# Substitutions in an antibody Fv against a Uup C-terminal domain-containing protein

One glutamate stood out on the helical, largely acidic surface of the target, an ABC transporter Uup C-terminal domain-containing protein: four residues of a single loop in the starting antibody gathered around it. All structures and binding effects described here were computed rather than measured, so however plausible, they remain predictions.

Target sequence: MNKDRRKMIQDIRDQLIDLQTEIEDIKDEEQEAYDNLPESLQDGEKGEKMTDAVDNLDSAYSSLEDAIGYLDEAIQ

Starting Fv: VH: QVQLQESGPGLVAPSQSLSITCTVSGFSLTSYAVNWVRQPPGKGLEWLGMILQLGSTKYNSALKSRLSISKDNSKSQVFLKMNSLHTDDTARYYCARIGRSSMNYWGQGTTVTVSS VL: DIVLTQSPASLSASVGETVTITCRASGNLGDYLAWYQQKQGKSPQLLVYYADNLEDGVPSRFSGSGSGTQYSLKINSLQPDDFGSYYCQHRDKGVTFGGGTKLEIK

Binder residues carry the prefix HC (heavy chain) or LC (light chain), and residues without a prefix belong to the target. Numbering is sequential along each chain and follows no antibody scheme. Each step was made from, and compared with, the best design so far, called the reference.

## Step 1: HC S56N

HC S56N, in CDR-H2, was predicted to weaken binding and was dropped. The serine had hydrogen-bonded to E22 and D25, with an additional backbone hydrogen bond to E22. The variant could not be placed reliably on the target, so its contacts were unknown. Since asparagine can also form hydrogen bonds, its extra bulk may have been the difficulty.

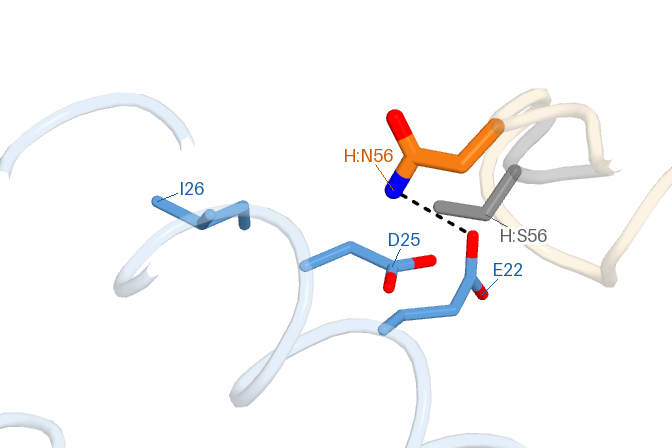
HC S56N is shown near E22, D25 and I26, with the old side chain gray, the new one orange and target residues blue. Here and below, any dashes link polar atoms that lie close in one sampled model; only those that persist from model to model count as bonds in the text.

## Step 2: HC G55Y

Predicted binding was essentially unchanged by HC G55Y, so the starting design remained the reference. The CDR-H2 glycine had only grazed E22, whereas the tyrosine made a backbone hydrogen bond to it. HC Q53 gained packing against L19 and HC R100 against K7, but HC Q53 lost its hydrogen bond to D18. These changes may have cancelled out.

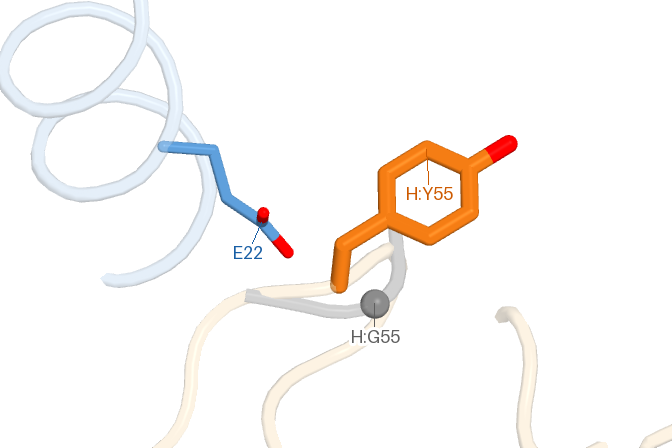
HC G55Y is shown beside target E22.

## Step 3: HC L52E and HC S56Q

Together, HC L52E and HC S56Q were predicted to weaken binding, and neither was kept. The leucine had rested against D18, T21 and E22, close to the serine's bonds with E22 and D25. No dependable model of the new complex emerged. A glutamate among these acids would probably be repelled, and glutamine might crowd the loop, but the two effects could not be separated.

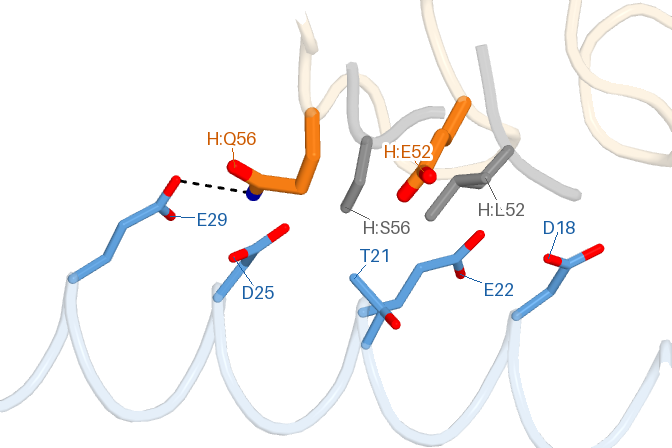
HC L52E and HC S56Q appear with target D18, T21, E22, D25 and E29.

## Step 4: HC L52R

HC L52R was also predicted to weaken binding and was discarded. A positive charge might seem suited to D18 and E22, yet the variant had no well-defined position on the target. Leucine's compact, nonpolar shape probably mattered more than charge here, because even acidic side chains offer methylene groups to pack against.

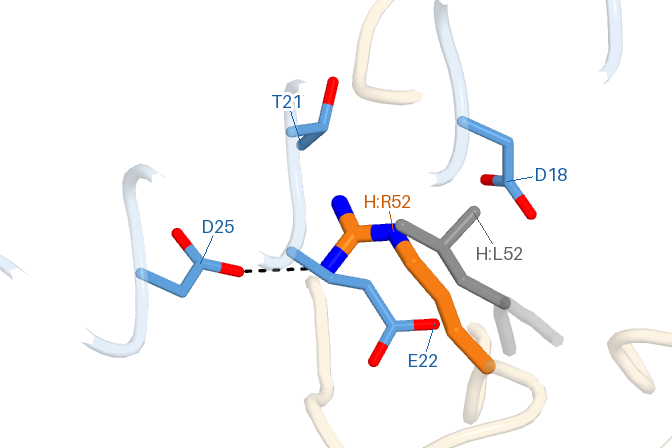
HC L52R is drawn with target D18, T21, E22 and D25.

## Step 5: LC G30M

The CDR-L1 substitution LC G30M was predicted to strengthen binding, and this design became the reference. Glycine had made no persistent contact, while methionine lay against D72. Elsewhere, LC N53 gained a hydrogen bond to K7. The long, flexible side chain probably helped by covering target surface that glycine could not reach.

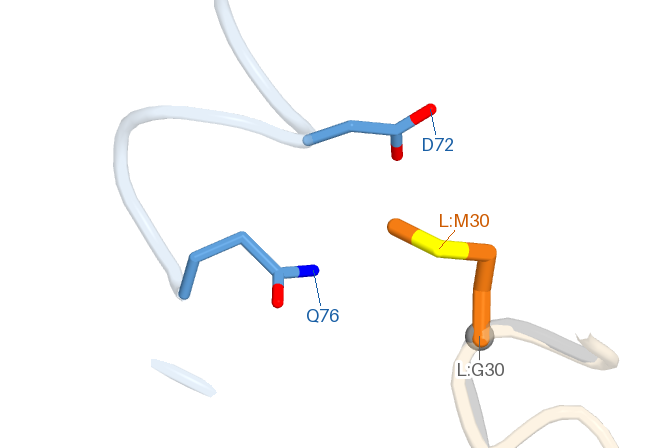
LC G30M is shown near target D72 and Q76, with the old binder superimposed on the new pose.

## Step 6: HC L52P and LC D31H

Combining HC L52P with LC D31H was predicted to weaken binding greatly, and the pair was rejected. In the reference, the leucine packed against T21 and E22, and the CDR-L1 aspartate formed a salt bridge with R6. The variant's arrangement was too uncertain to interpret. Proline may have distorted CDR-H2, and histidine removed the charge that paired with R6. Either or both could have been responsible.

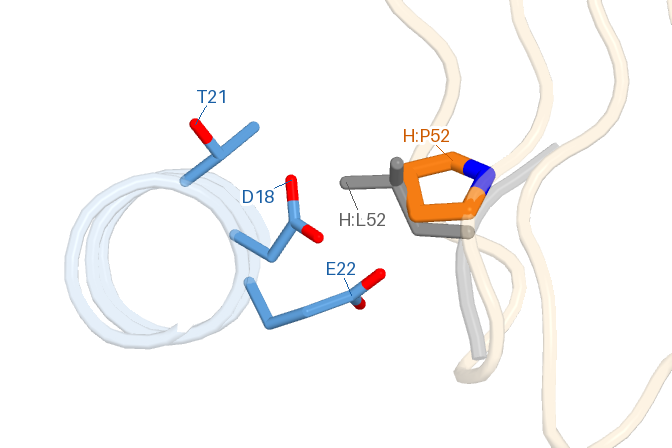
HC L52P appears beside target D18, T21 and E22.

## Step 7: HC G99Q and LC N53Q

HC G99Q with LC N53Q left predicted binding about the same, and the reference stood. In CDR-H3, glutamine brushed D14 where glycine had made no lasting contact. In CDR-L2, the asparagine's hydrogen bond to K7 gave way to a marginal touch. K7 instead hydrogen-bonded and packed with LC Y49, lost its packing with LC Y50, and came near the like charge of HC R100. Contacts seemed to be redistributed without net benefit.

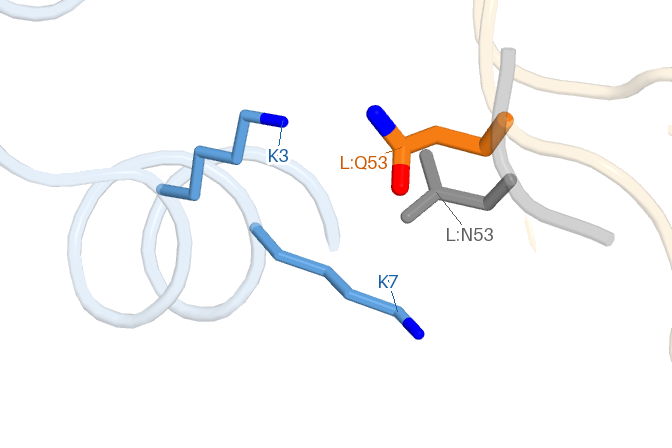
LC N53Q is shown with target K3 and K7.

## Step 8: HC L54P

HC L54P was predicted to weaken binding sharply and was not retained. This CDR-H2 leucine had both packed against E22 and made a backbone hydrogen bond to it. Proline lacks an amide hydrogen and restricts the backbone, so it may have disrupted that arrangement, although there was no trustworthy structure to confirm this.

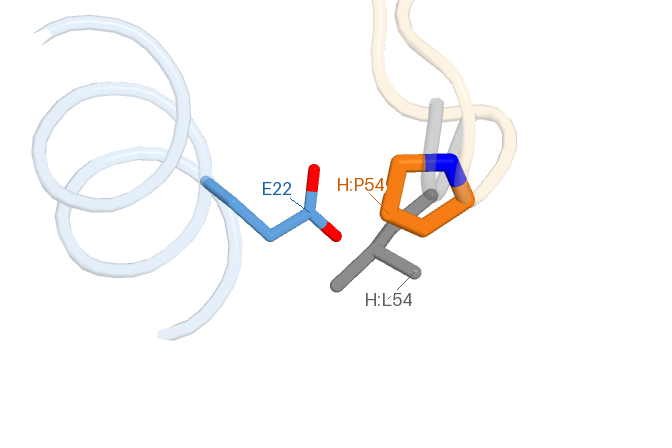
HC L54P is drawn next to target E22.

## Step 9: HC S56N and LC R91H

The pair HC S56N and LC R91H was predicted to weaken binding severely, leaving the reference in place. The serine had bonded to E22 and D25, and the CDR-L3 arginine had formed a salt bridge with D18. The new contacts could not be established. HC S56N had already been unfavorable alone, and a mostly neutral histidine may have added to the loss, though the reference had changed since that earlier test.

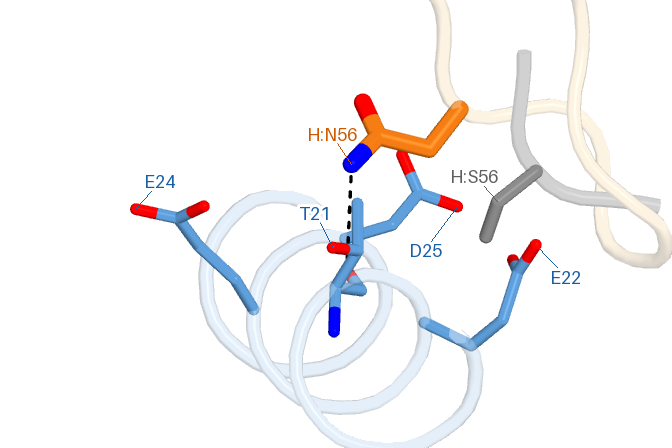
HC S56N appears with target T21, E22, E24 and D25.

## Step 10: HC L52E

On its own, HC L52E was predicted to weaken binding greatly, so leucine stayed. No reliable bound arrangement replaced its packing against T21 and E22. With both glutamate and arginine unfavorable as single substitutions, the simplest inference was that this position needed a nonpolar fit, with repulsion a likely extra cost for the acid.

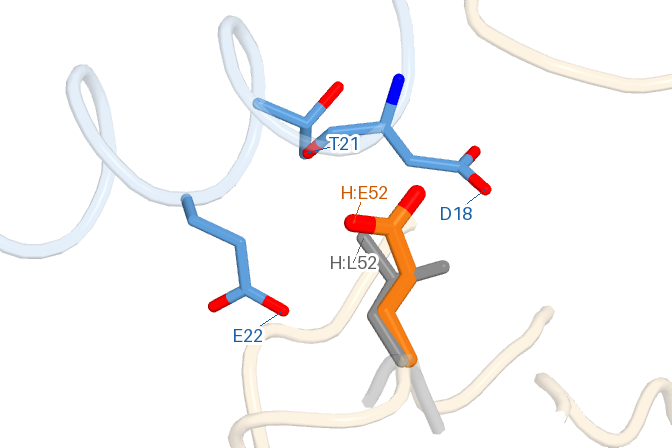
HC L52E is shown beside target D18, T21 and E22.

## Step 11: HC R100H

In CDR-H3, HC R100H was predicted to strengthen binding and was carried forward. Arginine's salt bridge with D11 became a hydrogen bond from histidine, and LC N53 lost its hydrogen bond to K7. These contacts did not explain the gain. Possibly a smaller, largely neutral side chain sat more comfortably near the positive K7 while still engaging D11.

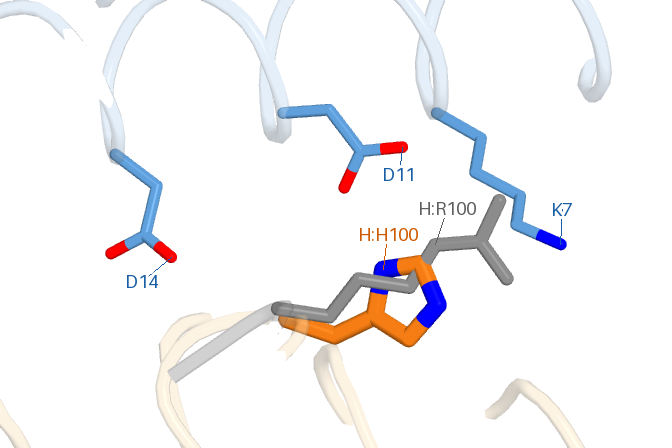
HC R100H is drawn with target K7, D11 and D14.

## Step 12: HC S56K

HC S56K was predicted to weaken binding by a large margin and was set aside. Serine had packed against and hydrogen-bonded to both E22 and D25, whereas the lysine variant could not be positioned with confidence. Its charge complemented those acids, so the result again suggested limited room at this position.

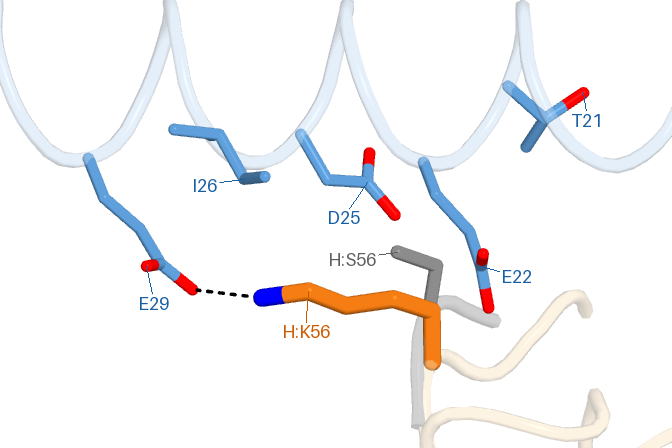
HC S56K appears with target T21, E22, D25, I26 and E29.

## Step 13: HC S56A and LC Y32R

Introduced together, HC S56A and LC Y32R were predicted to strengthen binding, and both entered the reference. Alanine gave up serine's side-chain hydrogen bonds but kept the backbone bond to E22 and nestled against T21, E22 and D25. In CDR-L1, arginine preserved tyrosine's packing with Q10 and R13 and added a hydrogen bond to Q10 and a salt bridge with D72, despite lying near the positive R13.

Elsewhere, LC M30 gained a backbone hydrogen bond to Q10 and LC D52 a salt bridge with K3. HC Q53 lost its hydrogen bond to D18, and HC K58 a salt bridge with E24. Neither substitution could be credited alone, but the serine hydroxyl appeared dispensable in this combination.

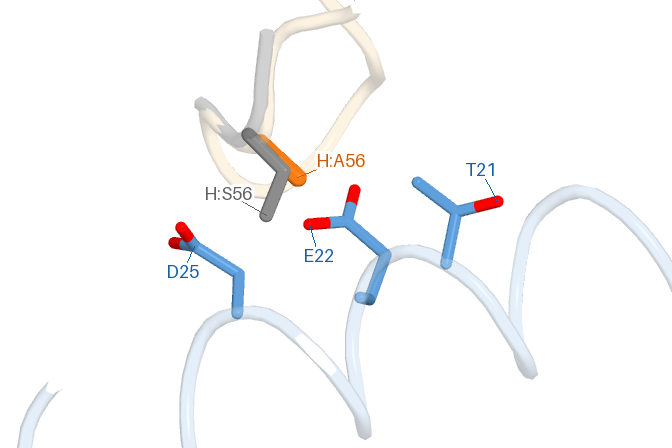
HC S56A is shown against target T21, E22 and D25.

## Step 14: HC H100D

HC H100D was predicted to weaken binding, so histidine was retained. Aspartate exchanged the hydrogen bond to D11 for a salt bridge with R13, a backbone hydrogen bond to D14 and packing against I17. Meanwhile, LC R32 lost its hydrogen bond to Q10 and its packing with R13. Those losses, along with a negative charge near D11 and D14, may have outweighed the new contacts.

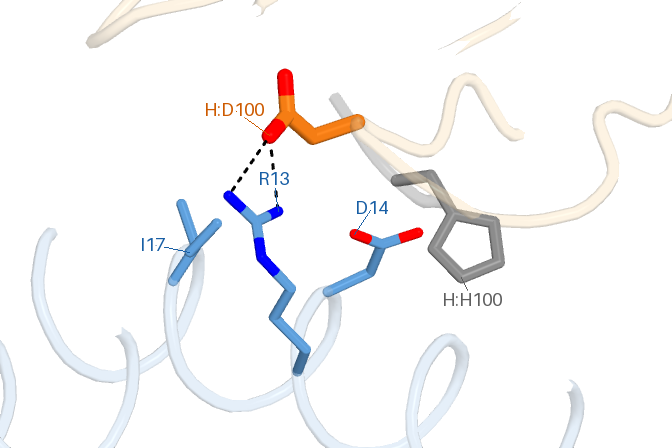
HC H100D appears near target R13, D14 and I17, with the old binder overlaid on the new pose.

## Step 15: LC R91Y

The substitution LC R91Y was predicted to weaken binding and was not adopted. The salt bridge with D18 became a hydrogen bond. LC Y50 gained packing against D14, but HC S101 lost its backbone hydrogen bond to D14, and LC K93 its hydrogen bond to Y61. A neutral ring was probably a poorer partner for this acidic patch than a positive side chain.

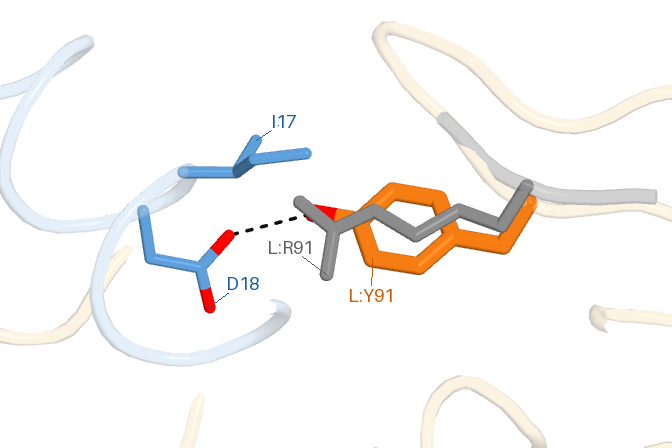
LC R91Y is drawn beside target I17 and D18.

## Step 16: HC Q53K and LC R91K

HC Q53K and LC R91K were jointly predicted to strengthen binding, and both were kept. HC K53 preserved glutamine's backbone hydrogen bond to E22. LC K91 formed salt bridges with both D14 and D18, where arginine in the reference had paired only with D18. D14 lost a backbone hydrogen bond with HC S101 and a hydrogen bond with LC Y50. The second salt bridge was a plausible source of the gain, but added positive charge in CDR-H2 could also have contributed.

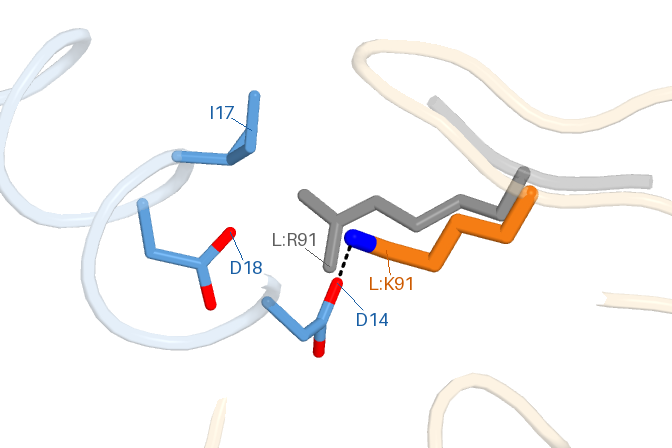
LC R91K is shown with target D14, I17 and D18.

## The design with HC Q53K, S56A and R100H and LC G30M, Y32R and R91K

The design from step 16 was the best overall. Its six substitutions together were predicted to strengthen binding greatly over the starting Fv, and its interface was modelled with confidence.

Final Fv: VH: QVQLQESGPGLVAPSQSLSITCTVSGFSLTSYAVNWVRQPPGKGLEWLGMILKLGATKYNSALKSRLSISKDNSKSQVFLKMNSLHTDDTARYYCARIGHSSMNYWGQGTTVTVSS VL: DIVLTQSPASLSASVGETVTITCRASGNLMDRLAWYQQKQGKSPQLLVYYADNLEDGVPSRFSGSGSGTQYSLKINSLQPDDFGSYYCQHKDKGVTFGGGTKLEIK

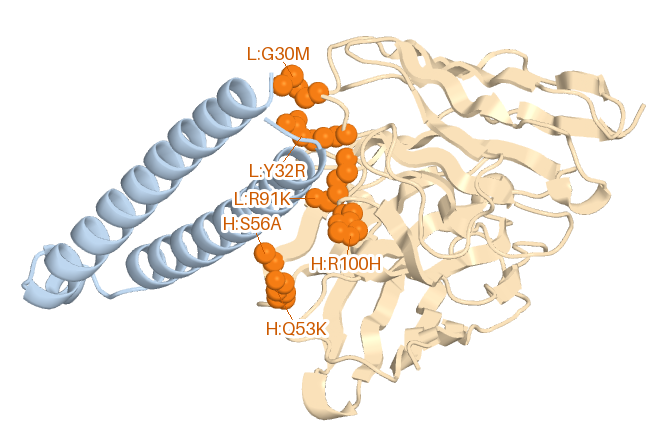
The whole final complex is shown with the target pale blue, the binder pale orange and the side chains that differ from the start as orange spheres.

Around T21, E22 and D25, the predictions favored a close-fitting CDR-H2: leucine at HC 52 and HC 54, a small residue at HC 56, and backbone hydrogen bonds to E22. At D14 and D18, they favored a positive side chain at LC 91, which was lysine in the best design, with HC S101 also bonding to D14. Beside D11, histidine at HC 100 was preferred to either arginine or aspartate.

The favored light chain also spread methionine at LC 30 across D72, I75 and Q76. Its modelled salt bridges joined LC R32 to D72 and LC K93 to E65, while LC D31, LC D52 and LC D92 met R6, K3 and R13, respectively, although none of these pairs was tested in isolation.

The predictions argued against proline at HC 54 and possibly HC 52, either charge at HC 52, larger side chains at HC 56, and loss of the positive charge at LC 91. Even on this acidic target, a positive residue appeared useful only where its shape also fitted.